The target was a bacterial YdhG-like domain-containing protein.

Target sequence: MKIDNPQVKQVFDRYPANIRKRLLRLRALIFEMAHAKGVGPLTETLKWGQPSYLTEQTKAGSTIRIDATSQPGQVAIYFICHTNLVARFRREFPDTLSYDGNRAILIDRLDEIDEPALAQCLAMALTYKVAPNS

Starting minibinder sequence: PDIEAMTRAERRVYIRKLMKELRINLPLFVRLVNARLNPKPVMARVLELLDIIDENKDVLTKEELKLFQERAKIFVKYQEKFKAQEQ

Co-folded model of the target and the binder:
Amino acid sequence: MKIDNPQVKQVFDRYPANIRKRLLRLRALIFEMAHAKGVGPLTETLKWGQPSYLTEQTKAGSTIRIDATSQPGQVAIYFICHTNLVARFRREFPDTLSYDGNRAILIDRLDEIDEPALAQCLAMALTYKVAPNS
Amino acid sequence: PDIEAMTRAERRVYIRKLMKELRINLPLFVRLVNARLNPKPVMARVLELLDIIDENKDVLTKEELKLFQERAKIFVKYQEKFKAQEQ
Repeated sequence: MKIDNPQVKQVFDRYPANIRKRLLRLRALIFEMAHAKGVGPLTETLKWGQPSYLTEQTKAGSTIRIDATSQPGQVAIYFICHTNLVARFRREFPDTLSYDGNRAILIDRLDEIDEPALAQCLAMALTYKVAPNS
Repeated sequence: PDIEAMTRAERRVYIRKLMKELRINLPLFVRLVNARLNPKPVMARVLELLDIIDENKDVLTKEELKLFQERAKIFVKYQEKFKAQEQ
């Protein structure tokens, strides 16, 4: 899937090739889950210099960001801390995913991307504001 | 606090409080980066503030929004400087 936002494209182009490949796969999963959950078109932009994915039209979800970390080879998926989504992910996937506090899922250089678990986490974020919870 | 339960007026009071906290913590972050000290705890708090304020920027005046956007640009600049120092 093509990156239409030139500022986002430039950020992806500057990643080392191994990091870019992993982040492009995370990007694809985000779009796949947005489609599967019918949360409308995503806005792809930069927040704090990081590729960011917003449900601006439907307002169905919470913002997802992805980036490389300062740890060599590591990538991260960032979530809005006030949603407490990462706490929910940790309860659901205590052993199969790695986390940074209440803000991120971490994927180390040697780890395979656990796509089924990540897809569920992404779906929860993308439907955050419309999930039945009242 | 549960922002989603707040009225617009309550959100505005809370978000303006966070803007004041950003005013204090952003210069501290910049100083830590320039001094080559550990900025990570302050950087994490500034990022948290930016996220919350950005999601609720509808309660800001035009002038407050411009100030927020200027501060966000400073944060990105010094985040990049910090990353370069770690390389």

All structures and binding outcomes were predicted from models of the complex, and none was measured.

In round 1, the variant carrying D51S and Q79E was predicted to bind more weakly than the template (the best design so far, here the starting binder). Binder Asp51, in helix 2, had formed a salt bridge with target Arg65, hydrogen-bonded to Trp48 and packed against Ile80, while binder Gln79, in helix 3, only grazed Trp48. The variant could not be placed reliably on the target. Removing the charge that paired with Arg65 was a plausible cause, although the substitutions were not separated.

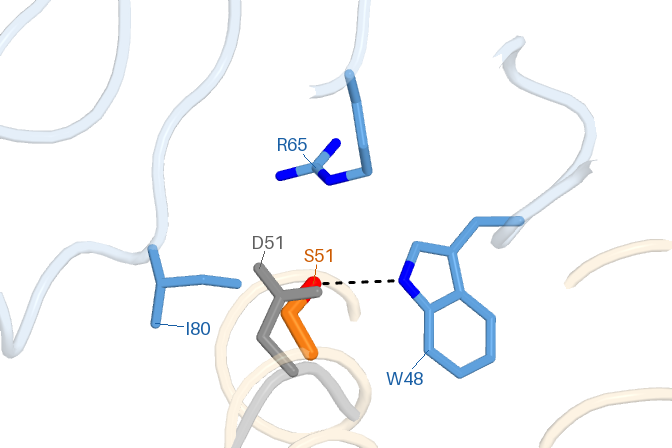
D51S with target Trp48, Arg65 and Ile80, showing the old side chain in gray, the new one in orange and target residues in blue. Only one of the repeated predictions is pictured each time, with dashes for its possible hydrogen bonds; a bond that most other predictions lack is treated as absent in the text.

In round 2, E55D was predicted to leave binding about level with the template. The shorter acid in helix 2 packed against target Ile80 as glutamate had, although binder Asp51 lost its own contact with that residue. Either length appeared acceptable, and the template was kept.

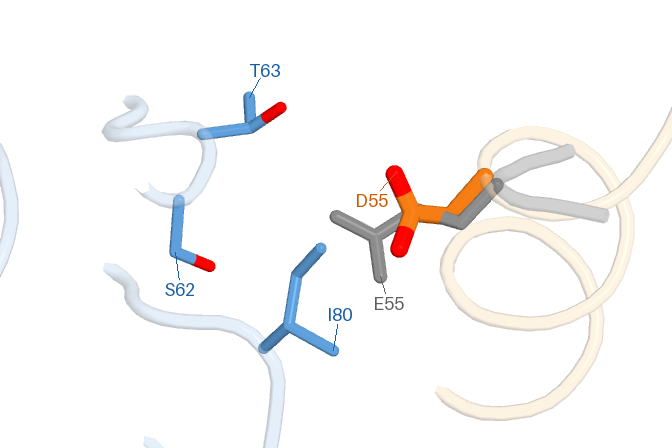
E55D with target Ser62, Thr63 and Ile80.

In round 3, K17Q with L47F amounted to a large gain in predicted binding. Position 17, in helix 1, had no persistent target contact before or after. In helix 2, Leu47 had packed only against target Trp48, whereas Phe47 also reached Gln50 and Arg103. Binder Phe82 and Glu86 gained packing against target Ser70. A broad aromatic ring can lie against flat amide and guanidinium groups, making Phe47 the likelier source of the gain, though it was not tested alone. Both substitutions entered the template.

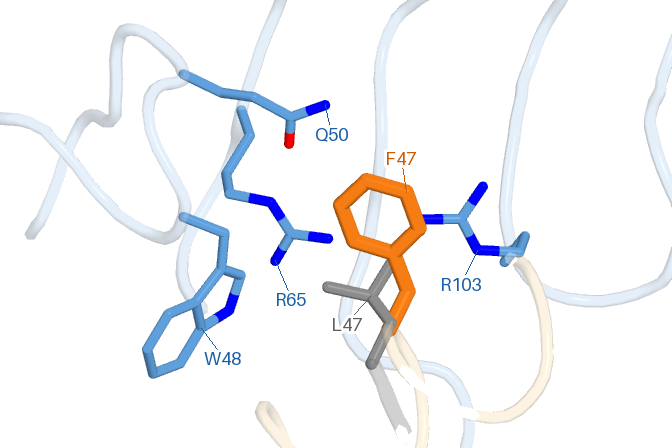
L47F with target Trp48, Gln50, Arg65 and Arg103.

Under E80A, in round 4, the modelled interface became neither stronger nor weaker. Neither glutamate nor alanine at this helix 3 position engaged the target consistently, which probably explained the tolerance. The substitution was not retained.

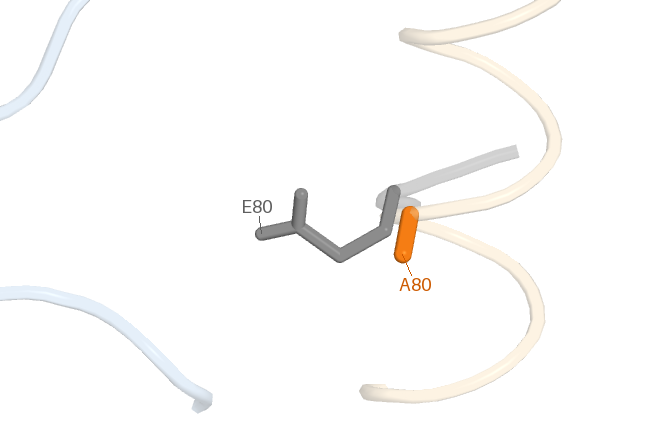
E80A, with no target residue near enough to be drawn.

In round 5, the variant with D54N and E86D had far weaker predicted binding than the template. In helix 2, Asn54 preserved the packing of Asp54 against target Trp48 but lost its salt bridge with Lys47. Near the end of helix 3, the shorter Asp86 only brushed target Ser70, against which Glu86 had packed. Because asparagine keeps the shape of aspartate without its charge, the result suggested that the ion pair mattered, although E86D may have contributed.

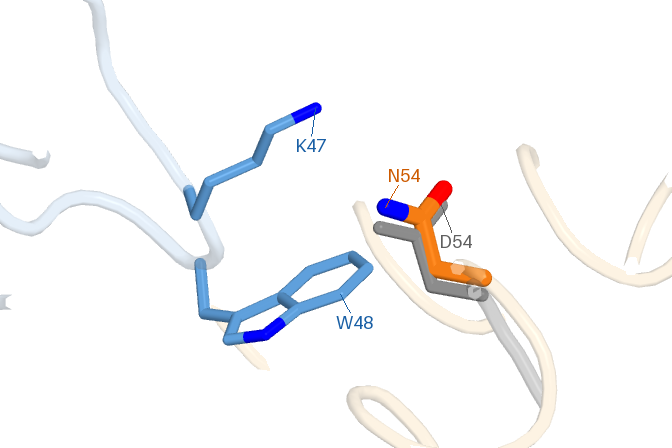
D54N with target Lys47 and Trp48.

In round 6, F47Y with D51N was predicted to make a much poorer binder than the template. Tyr47 packed against target Trp48 and Gln50 and hydrogen-bonded to the latter, but no longer met Arg103. Asn51 kept its contacts with target Trp48 and Ile80, while the salt bridge to Arg65 became a hydrogen bond. Binder Glu55 gained a hydrogen bond to target Thr63, and binder Phe82 and Glu86 left Ser70. The new hydrogen bonds apparently could not replace the lost charge pairing and packing.

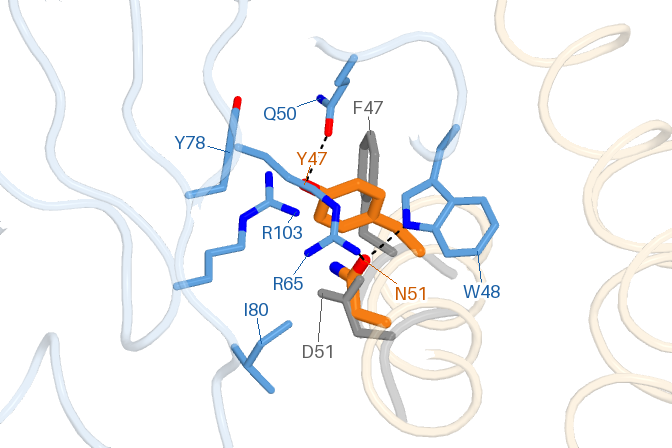
F47Y and D51N with target Trp48, Gln50, Arg65, Tyr78, Ile80 and Arg103.

In round 7, N25K, L65F and K66A together had little effect on predicted binding. Binder position 25, in helix 1, and positions 65 and 66, in helix 3, made no lasting target contact with either the old or the new side chains. Changes of charge and size seemed to be tolerated there, and the template stood.

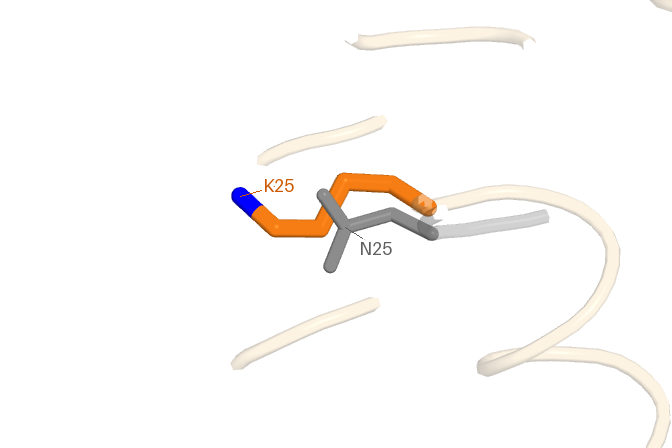
N25K, with no target residue close enough to be shown.

Under E55Q and F68Q, in round 8, the interface was predicted to become much weaker. Binder Glu55 had rested against target Ile80, and binder Phe68, in helix 3, against Trp48. No dependable binding geometry emerged for the variant. Placing a polar amide where a ring had covered the tryptophan may have been costly, but its effect could not be distinguished from the loss of charge at position 55.

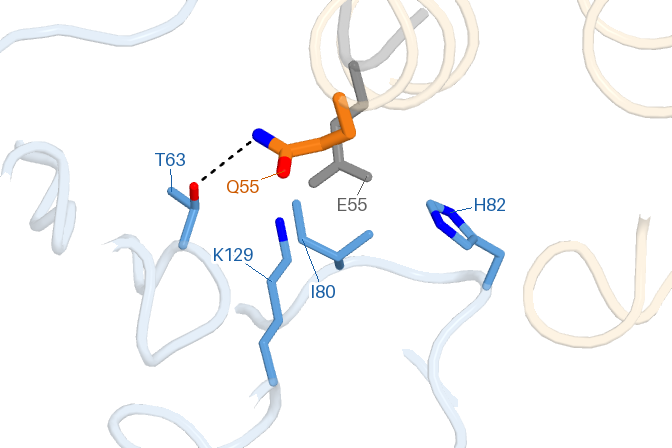
E55Q with target Thr63, Ile80, His82 and Lys129.

In round 9, the K40F and Q87I variant bound more weakly than the template in the model. Lys40, in helix 2, had only skimmed target Ser70 and Gln71, whereas Phe40 packed against Ser70. The binder's terminal residue, 87, remained without a regular contact. Binder Phe75 gained packing against target Trp48, but Phe47 lost target Arg103 and Glu86 lost Ser70. The new packing may therefore have come at the expense of more useful contacts.

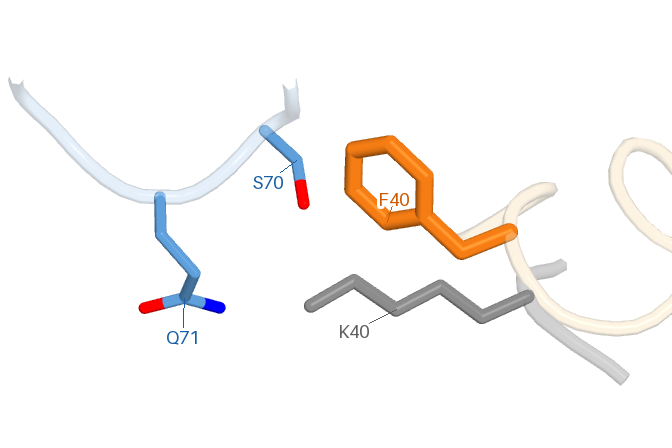
K40F with target Ser70 and Gln71.

In round 10, F47L, V76I and F82W were predicted to leave the binder far poorer than the template. The restored Leu47 contacted only target Trp48, giving up Gln50 and Arg103. In helix 3, Ile76 and Trp82 kept their predecessors' packing against target Trp48 and Ser70, respectively, and binder Phe75 gained contact with Trp48. This supported the reading of round 3 that phenylalanine's wider coverage was valuable, although the bulkier helix 3 residues could also have fitted less well.

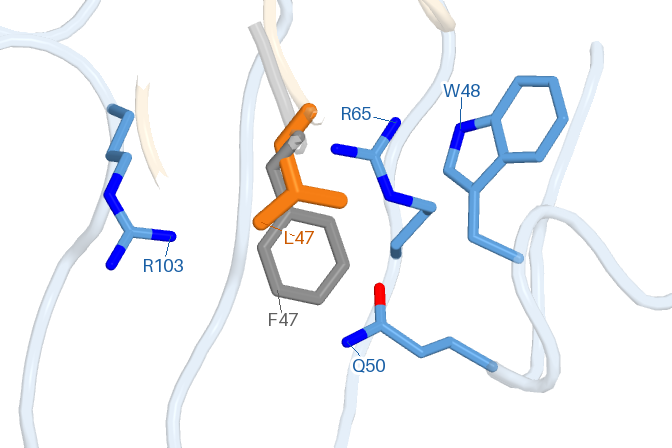
F47L with target Trp48, Gln50, Arg65 and Arg103.

In round 11, F47A with L50W represented a large loss in predicted binding. Both original helix 2 residues had packed against target Trp48, with Phe47 extending to Gln50 and Arg103. The model gave no trustworthy placement for the variant. Alanine presumably left a gap, and tryptophan may have crowded the space that leucine had filled.

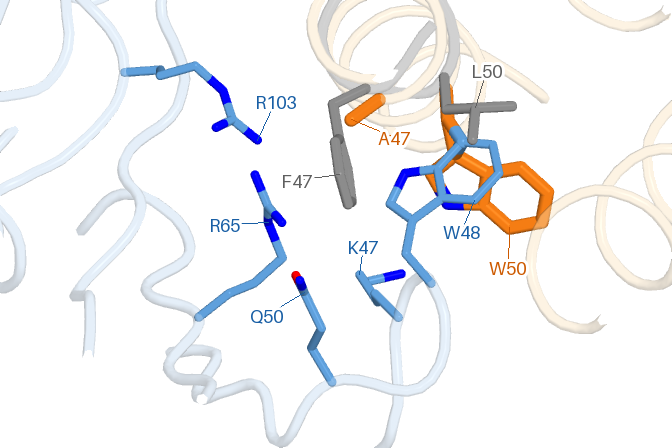
F47A and L50W with target Lys47, Trp48, Gln50, Arg65 and Arg103.

Under I52T, E55D and L65F, in round 12, the modelled interface became stronger. In helix 2, Ile52 had made only marginal contact with target Cys81 and His82, whereas Thr52 packed against His82. Asp55 stayed against target Ile80 and added a hydrogen bond to His82, while binder Phe65 made no steady contact. Elsewhere, binder Glu4 gained a hydrogen bond and packing with target Tyr128, Phe75 gained target Trp48, and Glu86 lost Ser70.

E55D and L65F had each appeared in a neutral round, which pointed to Thr52 or to the combination. Small polar residues may together have suited the imidazole of His82. All three substitutions were carried forward.

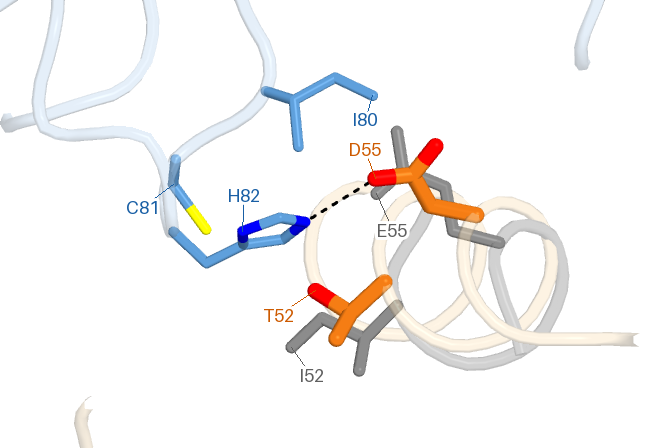
E55D and I52T with target Ile80, Cys81 and His82.

In round 13, predicted binding of the E4L, K40T and F68P variant was far weaker than that of the template. In the binder's N-terminal loop, Leu4 could not reproduce the hydrogen bond from Glu4 to target Tyr128 and barely reached that residue. Thr40 lost the hydrogen bond that Lys40 made to target Ser70 in this template, and Pro68 lost the packing of Phe68 against target Trp48. Proline may also have distorted helix 3. Each substitution removed an interaction, so none could be singled out.

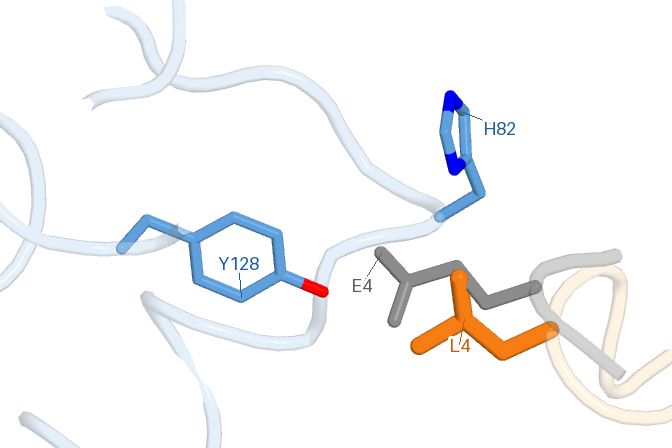
E4L with target His82 and Tyr128.

In round 14, E4Y with E48L was predicted to yield a poorer binder than the template. Tyr4 still packed against target Tyr128, but hydrogen-bonded instead to His82, against which both it and binder Asp55 now packed. Leu48, in helix 2, contacted target Cys81 as Glu48 had. The contacts did not clearly explain the decline, though losing the Tyr128 hydrogen bond or the negative charges may have mattered.

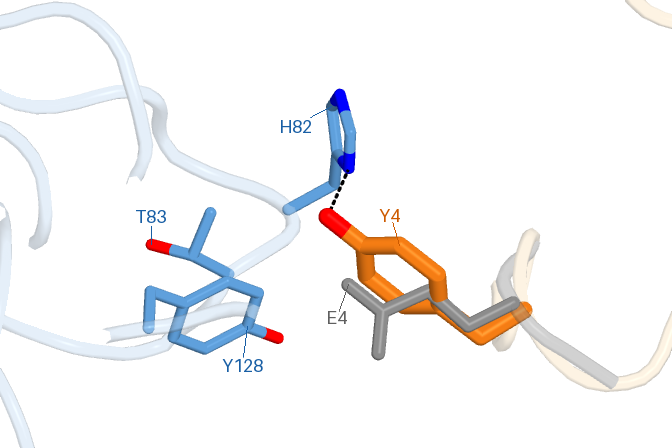
E4Y with target His82, Thr83 and Tyr128.

In round 15, Q79H alone was a gain for predicted binding. In this template, binder Gln79 had hydrogen-bonded to the backbone of target Trp48, whereas His79 only lightly touched Gln50 and Asp67. Binder Lys83 and Glu86 gained packing against target Ser70. However, binder Lys40 lost its hydrogen bond to Ser70, Phe75 left target Trp48, and Glu80 approached the like-charged target Asp67. These mixed changes offered no clear explanation, although helix 3 may have settled more favorably. The variant became the template.

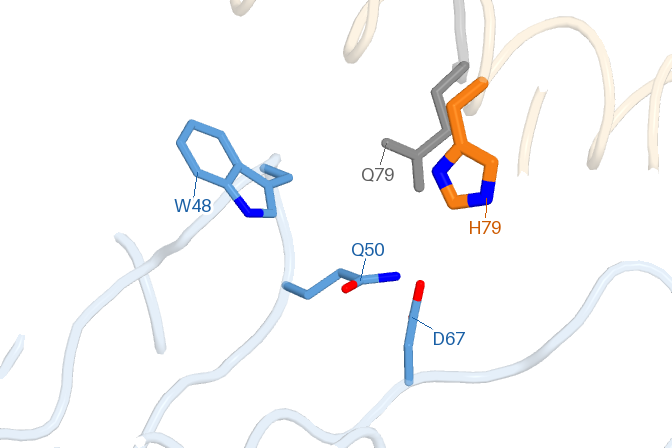
Q79H with target Trp48, Gln50 and Asp67.

Under A72S, in round 16, the predicted strength of the interface was essentially unchanged. Serine in helix 3 packed against target Trp48 as alanine had, suggesting that this small position could accommodate a hydroxyl group. Ala72 was retained.

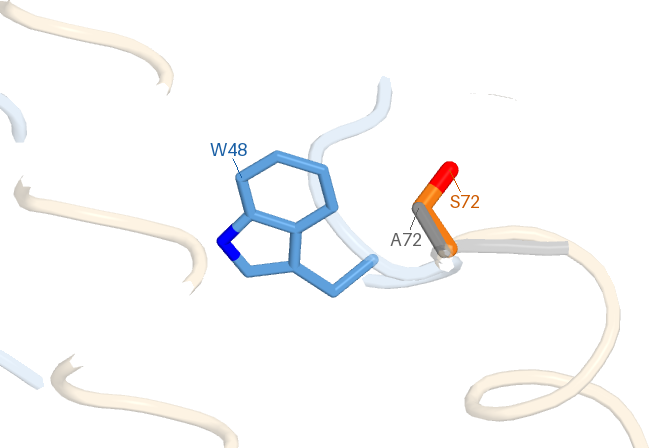
A72S with target Trp48.

In round 17, the F47E and E48Y variant was predicted to bind far more weakly than the template. Glu47 formed a salt bridge with target Arg103 but lost the packing of Phe47 against Trp48, Gln50 and Arg103. Tyr48 maintained contact with target Cys81, and binder Glu80 was no longer close to target Asp67. Despite the more attractive charge arrangement, aromatic coverage seemed to be worth more at position 47, with the caveat that E48Y could also have been harmful.

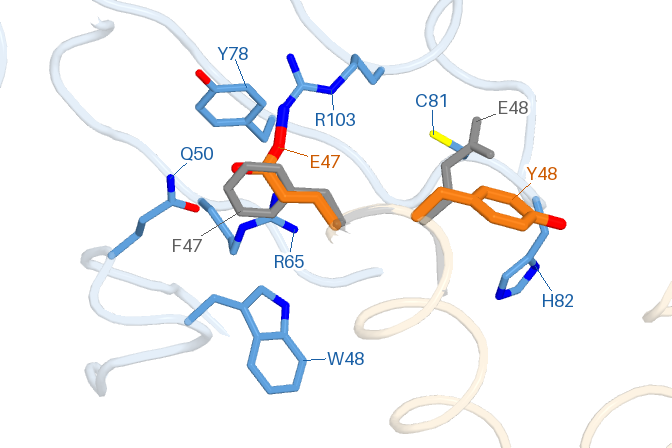
F47E and E48Y with target Trp48, Gln50, Arg65, Tyr78, Cys81, His82 and Arg103.

In round 18, K40Y with E48R was predicted to leave the binder poorer than the template. Tyr40 hydrogen-bonded to target Asp100 and Arg103, replacing the glancing contacts of Lys40 with Ser70 and Gln71. Arg48 still packed against target Cys81. The contacts alone did not account for the loss. Reversing the charge at position 48, on the same helix face that met target Arg65, was one possible cause.

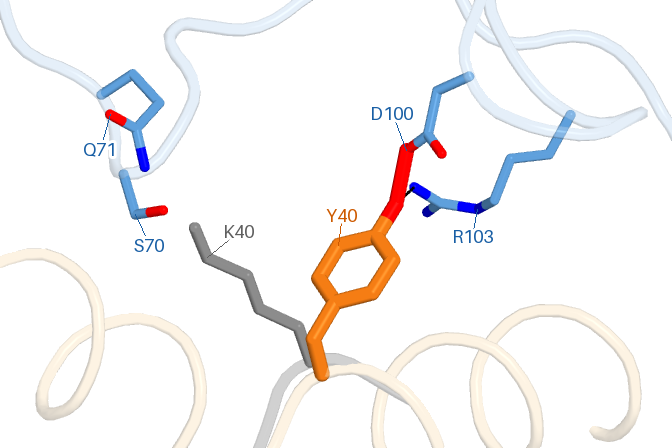
K40Y with target Ser70, Gln71, Asp100 and Arg103.

The best design overall was that of round 15, carrying K17Q, L47F, I52T, E55D, L65F and Q79H. It had a confidently modelled interface and far stronger predicted binding than the starting binder.

Final binder sequence: PDIEAMTRAERRVYIRQLMKELRINLPLFVRLVNARLNPKPVMARVFELLDTIDDNKDVLTKEEFKLFQERAKIFVKYHEKFKAQEQ

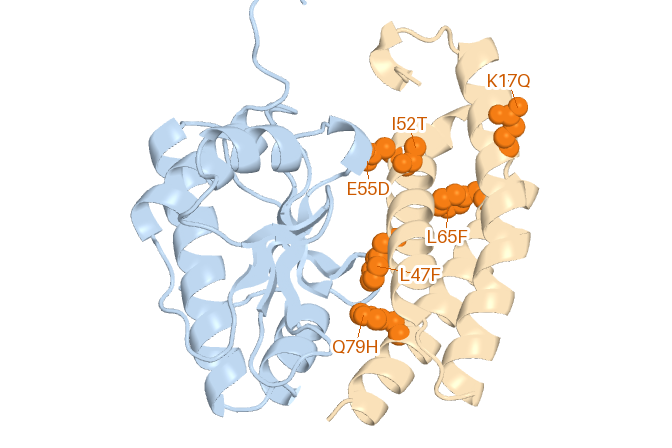
The final complex, with the target in pale blue, the binder in pale orange and side chains differing from the start as orange spheres.

The predictions favored a largely nonpolar enclosure for target Trp48, built from binder Phe47, Leu50, Phe68, Val76 and a small residue (alanine or serine) at position 72. Phenylalanine, which also covered target Gln50 and Arg103, was preferred at position 47, where variants containing leucine, tyrosine, alanine or glutamate all fared much worse. Beside this cluster, the models favored carboxylates at binder positions 51 and 54, paired with target Arg65 and Lys47. Binder Lys83 supplied a further salt bridge, to target Asp67, but was never varied.

Toward the edges, the favored arrangement placed small polar residues, Thr52 and Asp55, at target His82, and a hydrogen-bonding Glu4 at target Tyr128. Binder Phe82, Lys83 and Glu86 lay against target Ser70, and histidine was preferred over glutamine at position 79.

The predictions argued against neutralizing Asp51 or Asp54, placing glutamine or proline at position 68, enlarging Leu50 to tryptophan, or replacing Glu4, Lys40 or Glu48, although all of this evidence came from combined substitutions. Added hydrogen bonds or salt bridges did not secure better predicted binding when the packing of binder Phe47 against the target was reduced.